Nanobody binding to a stage 0 sporulation protein A homolog

This site on the stage 0 sporulation protein A homolog of Syntrophaceticus schinkii poses a mixed chemical problem. Strand backbone offers hydrogen bonds, aliphatic side chains offer nonpolar surface, and the neighboring helices and loops add polar groups and charges of both signs. A binder has to cover this surface while compensating any polar group that it takes out of water.

Target sequence, possibly one domain of the protein: MRPLKIAAADDERGVLLLLKSILSKMDGIQLVGVSENAATAIELVKSQKPDLALLDIELPDMKGIELAEKLRLIKPDLYIDIHYRS

Starting nanobody (VHH): QVQLQESGGGLVQAGGSLRLSCAASGSLVSDLDMGWYRQAPGKQRELVAHSTTSGNTKYADSVKGRFTISRDNAKNTVYLQMNSLKPEDTAVYYCNAELRPTPSLLRFYWGQGTQVTVSS

Structure prediction before any mutation:
């Protein structure tokens, strides 16, 4: 069974480190990258082609909802989960 | 695009040794933070060993003194030398690489895993 590939974008490094710690332990998934802003999140999705992106609602260069729209154009089958309390 | 291929797993008796290999392509291992994770049946995946590009190493308490992570830059390969193996070391072992192309971006790469089985 192929693991679920996950990417995350959040401007708080502590949140990304926590996600890395939690997700590294979970069966059936692989964290394939983390990004601190929308511009690098776009690069991450292009290069790693995740199945799921975890996005903070607020990023320094773009709102998470706007980023989700751009990511959907790049990878239409990407699942996106937006969090407003990162 | 970094790709990782593990090898060297197998069946070994307690007290024995194995060396796992992780061959990298798409990047030089000298540019990657490299690590080994393992997952036993019914347990969470855990970090076993980690090596930074600057040469710092870190080990899980359960393997300290028995396992050694190392690099062979000429072969673009990272090893996990596993000595004094115990049945508790039975797990699927995964190679992991971390690449930081910019300060704001971290990419992770995973191998498919190799089975290590330690019989008593």
């Amino acid at each position: 069974m192929r693991p679920l590939k996950i990417a995350a974008a959040d401007d708080e490094r502590g949140v990304l480190l926590l996600l890395k710690s939690i997700l590294s332990k979970m069966d059936g998934i692989q964290l394939v990258g983390v990004s601190e802003n929308a511009a690098t999140a776009i690069e991450l999705v292009k290069s790693q082609k995740p199945d799921l992106a975890l996005l903070d609602i607020e990023l320094p260069d773009m709102k998470g909802i706007e980023l989700a729209e751009k990511l959907r154009l790049i990878k239409p089958d990407l699942y996106i989960d937006i969090h407003y309390r990162s | 695009q970094v790709q990782l291929q593990e090898s060297g797993g197998g069946l070994v008796q307690a007290g024995g040794s194995l060396r796992l290999s992780c061959a990298a392509s798409g990047s030089l291992v000298s540019d990657l933070d490299m690590g080994w994770y393992r997952q036993a049946p019914g347990k969470q995946r855990e970090l076993v060993a980690h090596s930074t590009t600057s040469g710092n190493t870190k080990y899980a308490d359960s393997v300290k003194g028995r396992f050694t992570i190392s690099r062979d830059n000429a072969k673009n390969t990272v090893y996990l030398q596993m000595n004094s193996l115990k049945p508790e070391d039975t797990a699927v072992y995964y190679c992991n690489a971390e690449l930081r192309p910019t300060p704001s971006l971290l990419r992770f790469y995973w191998g498919q895993g190799t089975q290590v089985t330690v019989s008593s």

All structures and binding effects here are computed predictions, not measurements. Numbering is sequential along each chain, rather than by an antibody scheme.

The starting binder lays CDR3 along the target, pairing backbone with target Val32, Val34 and Glu36, while binder Glu98 forms a salt bridge with target Lys20. Framework residues Tyr37, Gln39, Gln44, Arg45 and Trp110 meet the target between Ser24 and Leu31. Each variant is compared with the parent, meaning the best design up to that point.

1. Pro103Arg replaces a CDR3 proline that only grazes target Arg13 and Glu36. When it is modeled, the stability of the complex is essentially unaffected, and the parent stays. The backbone of Arg103 hydrogen-bonds to target Arg13, but the two positive charges lie close together, and binder Gln44 loses contact with target Lys25. These effects may cancel.

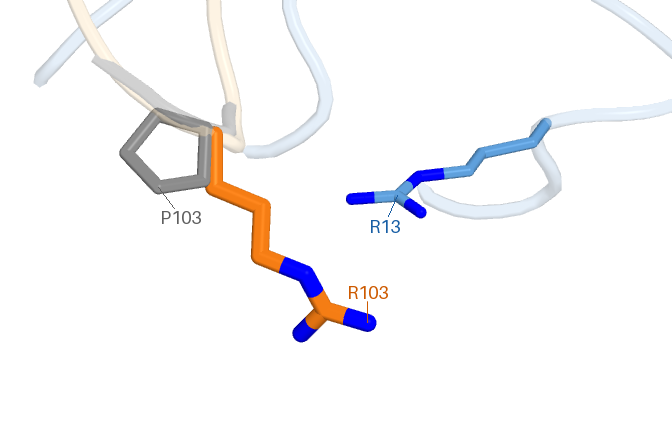
Pro103Arg beside target Arg13, with the old side chain in gray, the new one in orange and target residues in blue. The close-ups each come from a single predicted structure, whose polar contacts are dashed; the discussion ignores those that don't recur across predictions.

2. Ser104Leu/Tyr109Pro changes two CDR3 residues: Ser104 pairs backbone with target Glu36 and hydrogen-bonds to Asn37, while Tyr109 rests against target Gln48. The variant is predicted to engage the target far less strongly than the parent and is dropped. No reliable binding arrangement emerges. Leucine may crowd a polar spot and proline may distort the backbone, but their effects cannot be separated.

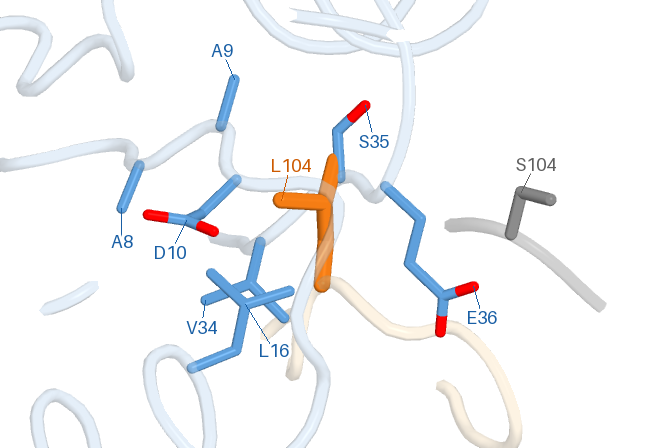
Ser104Leu, with the variant overlaid on the parent's pose, near target Asp10, Leu16, Val34, Ser35 and Glu36.

3. Leu105Arg in the binder replaces a CDR3 side chain nestled against target Ser35, Thr40 and Leu44. It greatly weakens predicted binding, so leucine stays. The binder cannot be placed with confidence. A long, charged side chain is probably a poor match for the nonpolar surface of Leu44 and the methyl group of Thr40.

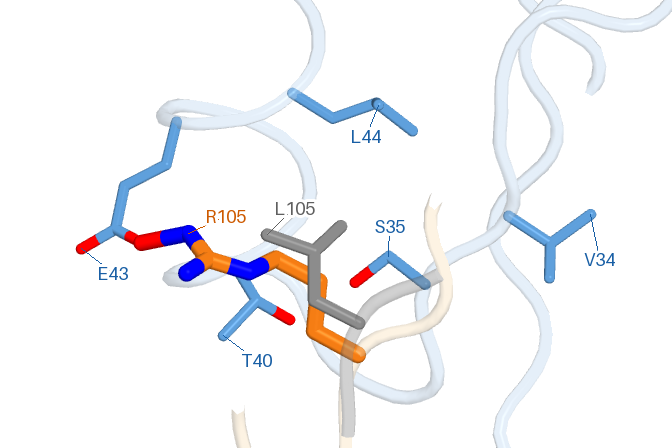
Leu105Arg among target Ser35, Thr40, Glu43 and Leu44.

4. Tyr109Asn exchanges the binder ring lying against target Gln48 for a short amide. In the prediction, this looks like a step backward, and it is not kept. Asn109 makes only slight contact with Gln48, which suggests that the broad face of tyrosine provides useful coverage.

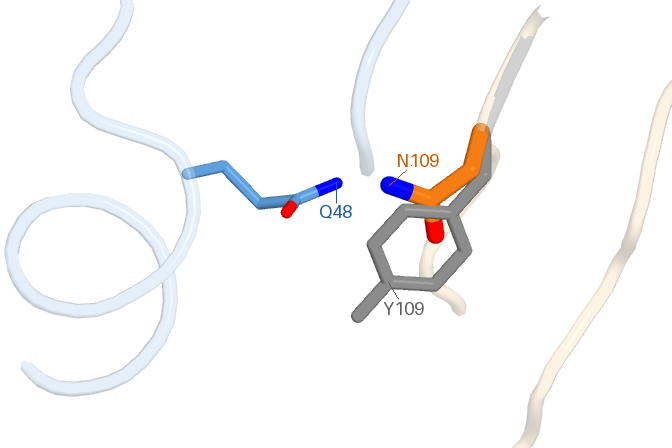
Tyr109Asn next to target Gln48.

5. Thr102Ser removes a methyl group from a CDR3 residue that just brushes target Thr40. When it is modeled, the complex is stabilized, and this variant becomes the parent. Ser102 touches Thr40 just as lightly, so the contacts do not explain the gain.

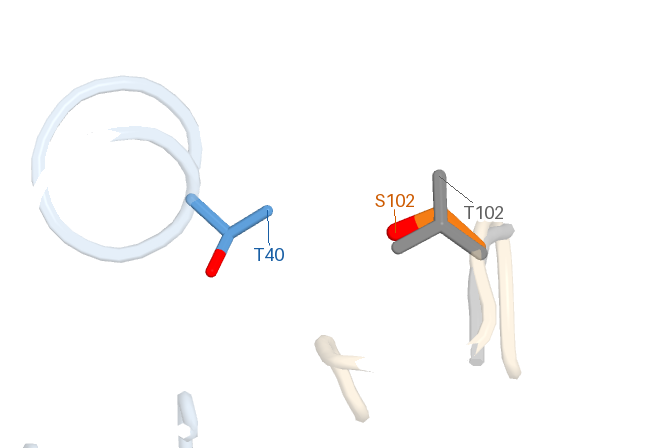
Thr102Ser near target Thr40.

6. Arg107Leu replaces a CDR3 arginine that hydrogen-bonds to target Ser47 and leans on Gln48. The variant is predicted to engage the target far more strongly than the parent and takes its place. Leu107 gives up the hydrogen bond and sits in light contact with target Val32, Gly33, Leu44, Ser47 and Gln48. A compact nonpolar group probably suits this partly hydrophobic spot because it avoids the cost of stripping water from a charge.

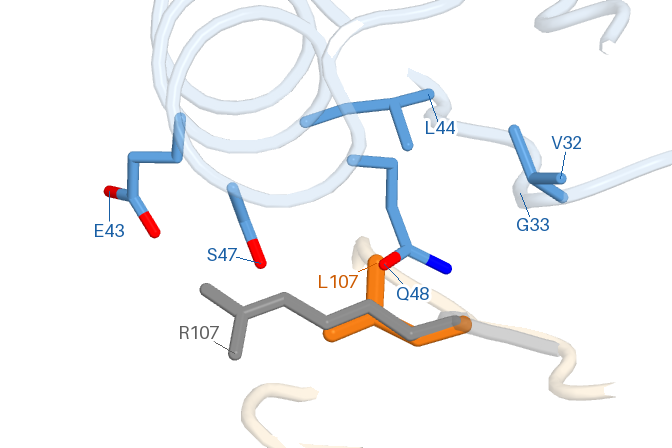
Arg107Leu among target Val32, Gly33, Leu44, Ser47 and Gln48.

7. Leu105Gln in the binder puts a neutral amide where leucine meets target Ser35, Thr40 and Leu44. It weakens predicted binding and is set aside. Gln105 touches Thr40 and hydrogen-bonds to its backbone, but no longer lies against Ser35 or Leu44, and binder Leu106 loses its packing with target Val34. The new bond apparently does not repay the lost packing.

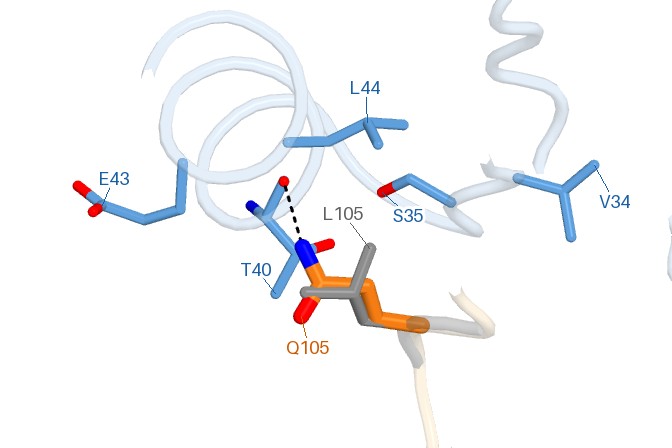
Leu105Gln with target Val34, Ser35, Thr40 and Leu44.

8. Pro103Gly/Leu105Tyr alters a proline whose backbone, in this parent, hydrogen-bonds to target Arg13, along with the leucine against target Ser35, Thr40 and Leu44. The modeled variant looks like a large step backward, and the parent stays. Gly103 loses that bond, while Tyr105 keeps the leucine's partners and adds Glu43. Binder Leu107 also settles against target Leu44, and binder Arg100 no longer sits near target Arg13. These seemingly helpful changes may be outweighed by a looser loop, a bulky ring, or both.

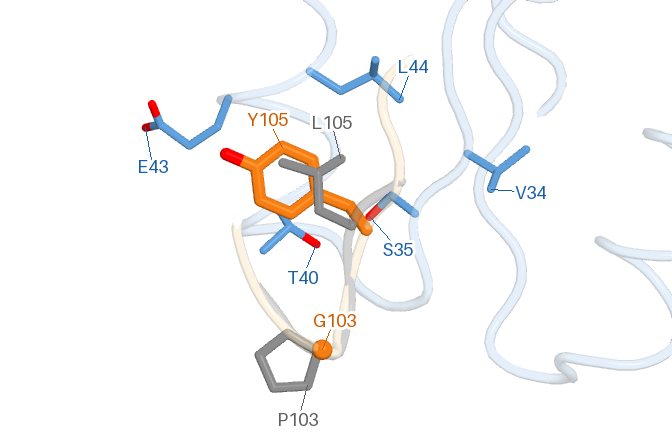
Leu105Tyr in the Pro103Gly/Leu105Tyr variant, with target Ser35, Thr40, Glu43 and Leu44.

9. Phe108Gly removes a CDR3 ring seated among target Lys20, Leu31, Val32, Gly33 and Val34, at a position whose backbone hydrogen-bonds to Val32 and Gln48. When it is modeled, the complex is strongly destabilized, so phenylalanine stays. Gly108 makes no lasting contact, the binder shifts, and binder Ser104 loses its bond to target Asn37. The side chain at 108 appears to anchor the loop and hold its backbone in position.

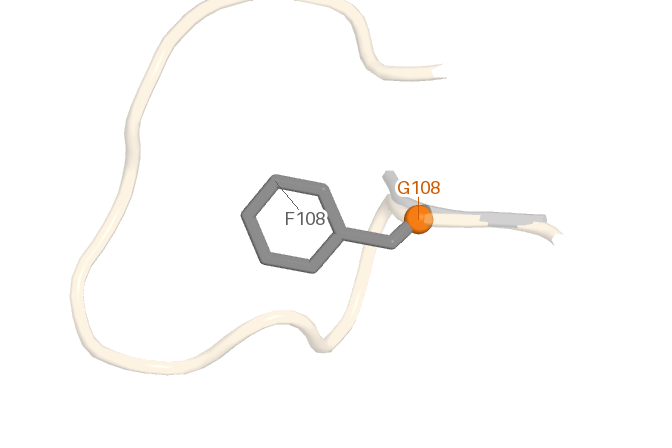
Phe108Gly, with the parent overlaid on the variant's pose and no target residue near enough to draw.

10. Tyr109Gln replaces the binder ring against target Gln48 with an amide longer than asparagine. The variant is predicted to engage the target less strongly than the parent and is dropped. Gln109 does hydrogen-bond to Gln48, but an exposed bond competes with water and is probably worth less than the ring's packing.

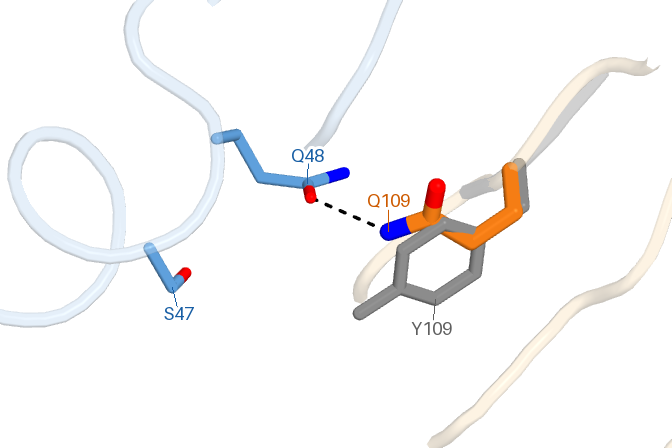
Tyr109Gln beside target Ser47 and Gln48.

11. Val29Leu/Phe108Ile in the binder changes a CDR1 valine with no persistent target contact and the ring seated among target Lys20 and Leu31 through Val34. The pair strengthens predicted binding, and both replacements pass into the new parent. Leu29 remains off the interface, while Ile108 keeps the backbone bonds and all the packing except that with Val34. Binder Leu106 now reaches target Lys20, Leu107 rests on target Leu44, and Gln1 hydrogen-bonds to target Ser47. A smaller hydrophobic anchor may let its neighbors settle closer, although neither replacement can be credited alone.

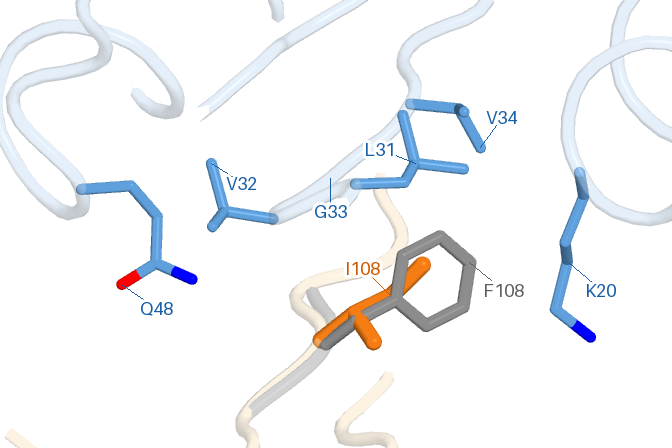
Phe108Ile among target Lys20, Leu31, Val32, Gly33, Val34 and Gln48.

12. Ser104Asn/Leu106Met changes a serine now hydrogen-bonded to target Glu36, Asn37 and Thr40, and a leucine that lies against target Lys20 and Val34 and pairs backbone with Val34. In the prediction, this looks like a wash, and the parent stays. Asn104 trades the Asn37 bond for packing against Glu36, while Met106 keeps Val34 but loses Lys20. The backbone bonds all survive, which may explain the tolerance.

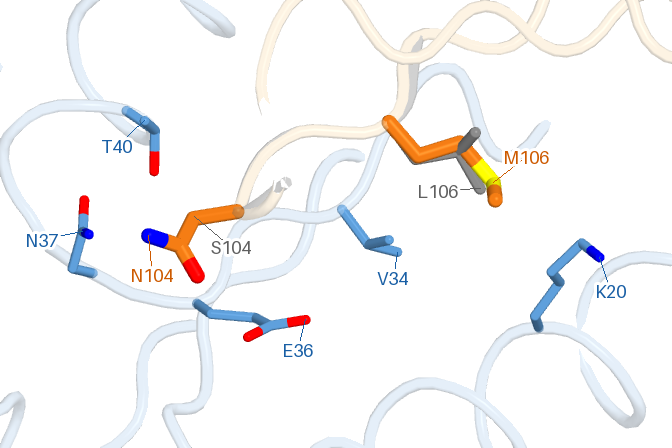
Ser104Asn/Leu106Met with target Lys20, Val34, Glu36, Asn37 and Thr40.

13. Leu106Lys puts a positive charge where the binder's leucine contacts target Lys20 and Val34. When it is modeled, the complex is strongly destabilized, and the variant is discarded. Its position on the target is uncertain. Unlike leucine or methionine, lysine would bring a charge up against the nonpolar valine and close to another lysine, a likely double penalty.

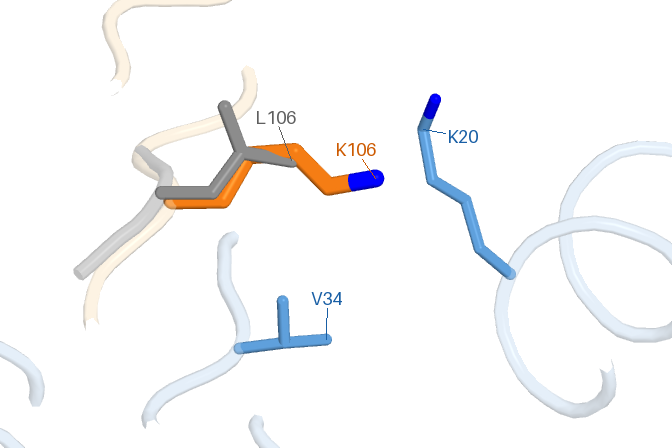
Leu106Lys, with the variant overlaid on the parent's pose, beside target Lys20 and Val34.

14. Leu105Phe enlarges the binder side chain that now rests on target Thr40, Glu43 and Leu44. The variant is predicted to engage the target less strongly than the parent, so leucine stays. Phe105 touches the same residues, leaving no obvious cause in the contacts. Hydrophobicity alone seems insufficient, and a branched chain may fit this helix surface better than a flat ring.

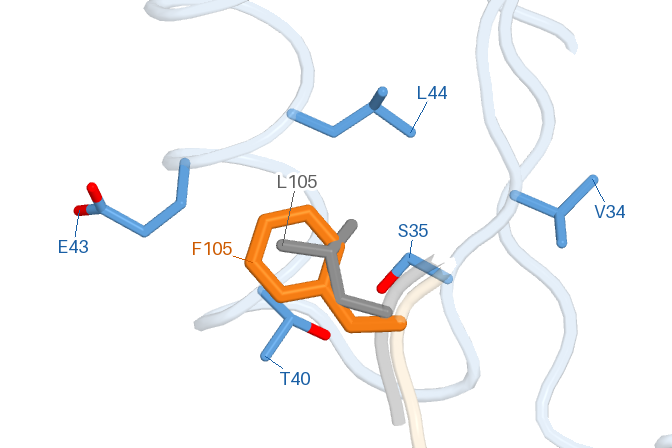
Leu105Phe against target Thr40, Glu43 and Leu44.

15. Ser104Gly/Leu105Tyr in the binder replaces the serine bonded to target Glu36, Asn37 and Thr40 and the leucine against target Thr40, Glu43 and Leu44. The pair weakens predicted binding and is not kept. Gly104 retains only the Glu36 backbone pairing, while Tyr105 keeps the packing and hydrogen-bonds to the Leu44 backbone. Binder Gln1 and Arg45 lose their bonds to target Ser47 and Met26, respectively, and binder Arg100 no longer lies near target Arg13. The lost bonds and the larger ring could both contribute.

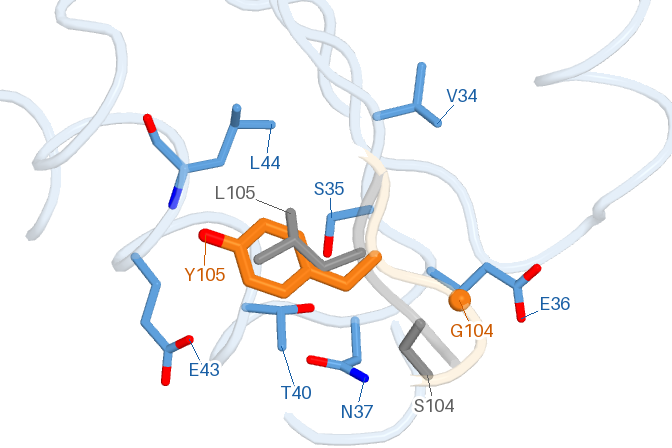
Ser104Gly/Leu105Tyr with target Glu36, Asn37, Thr40, Glu43 and Leu44.

16. Arg100Leu removes a CDR3 positive charge lying near target Arg13. The modeled variant looks like a wash, and the parent stays. Leu100 makes no sustained target contact. Any repulsion between the arginines is probably mild, perhaps because water screens it.

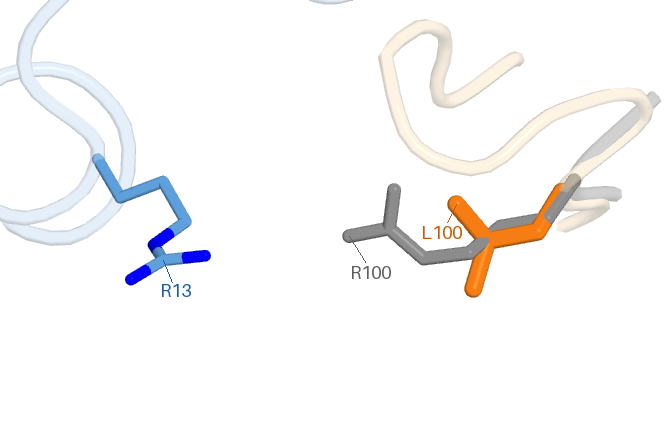
Arg100Leu near target Arg13.

The best design overall is variant 11, which carries Val29Leu/Thr102Ser/Arg107Leu/Phe108Ile. Its interface is modeled with confidence, and it is predicted to bind far better than the starting nanobody.

Final sequence: QVQLQESGGGLVQAGGSLRLSCAASGSLLSDLDMGWYRQAPGKQRELVAHSTTSGNTKYADSVKGRFTISRDNAKNTVYLQMNSLKPEDTAVYYCNAELRPSPSLLLIYWGQGTQVTVSS

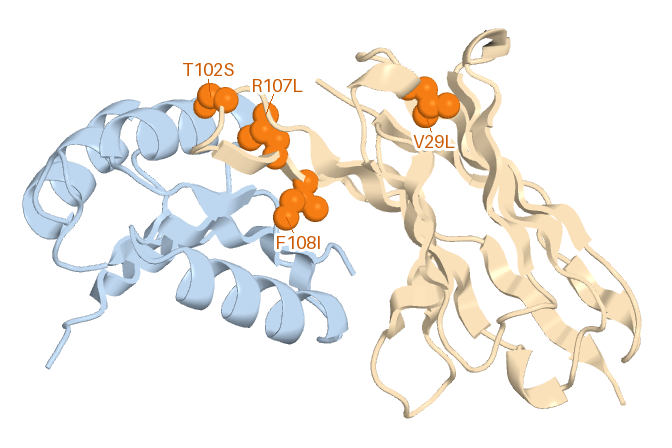
The final complex, with the target in pale blue, the binder in pale orange and side chains that differ from the start as orange spheres.

The predictions favor a CDR3 whose backbone at 104, 106 and 108 pairs with target Glu36, Val34 and Val32, supported by nonpolar side chains from 105 through 108. Leucine is preferred at 105, against target Thr40 and Leu44, and leucine over arginine at 107 gives the largest predicted gain. Position 106 suits leucine, with methionine tolerated in a paired replacement. Position 108 needs a hydrophobic anchor, either isoleucine or phenylalanine, and 109 favors tyrosine against target Gln48.

Around this core, the favored design keeps a small polar residue at 104 and serine at 102. It also retains the salt bridge from binder Glu98 to target Lys20 and the framework contacts of Tyr37, Gln44, Arg45 and Trp110, though none of these residues is varied. The predictions argue against positive charge at 105 through 107, aromatic rings at 105, glycine at 108, and trading the packing at 105 or 109 for an amide's hydrogen bond.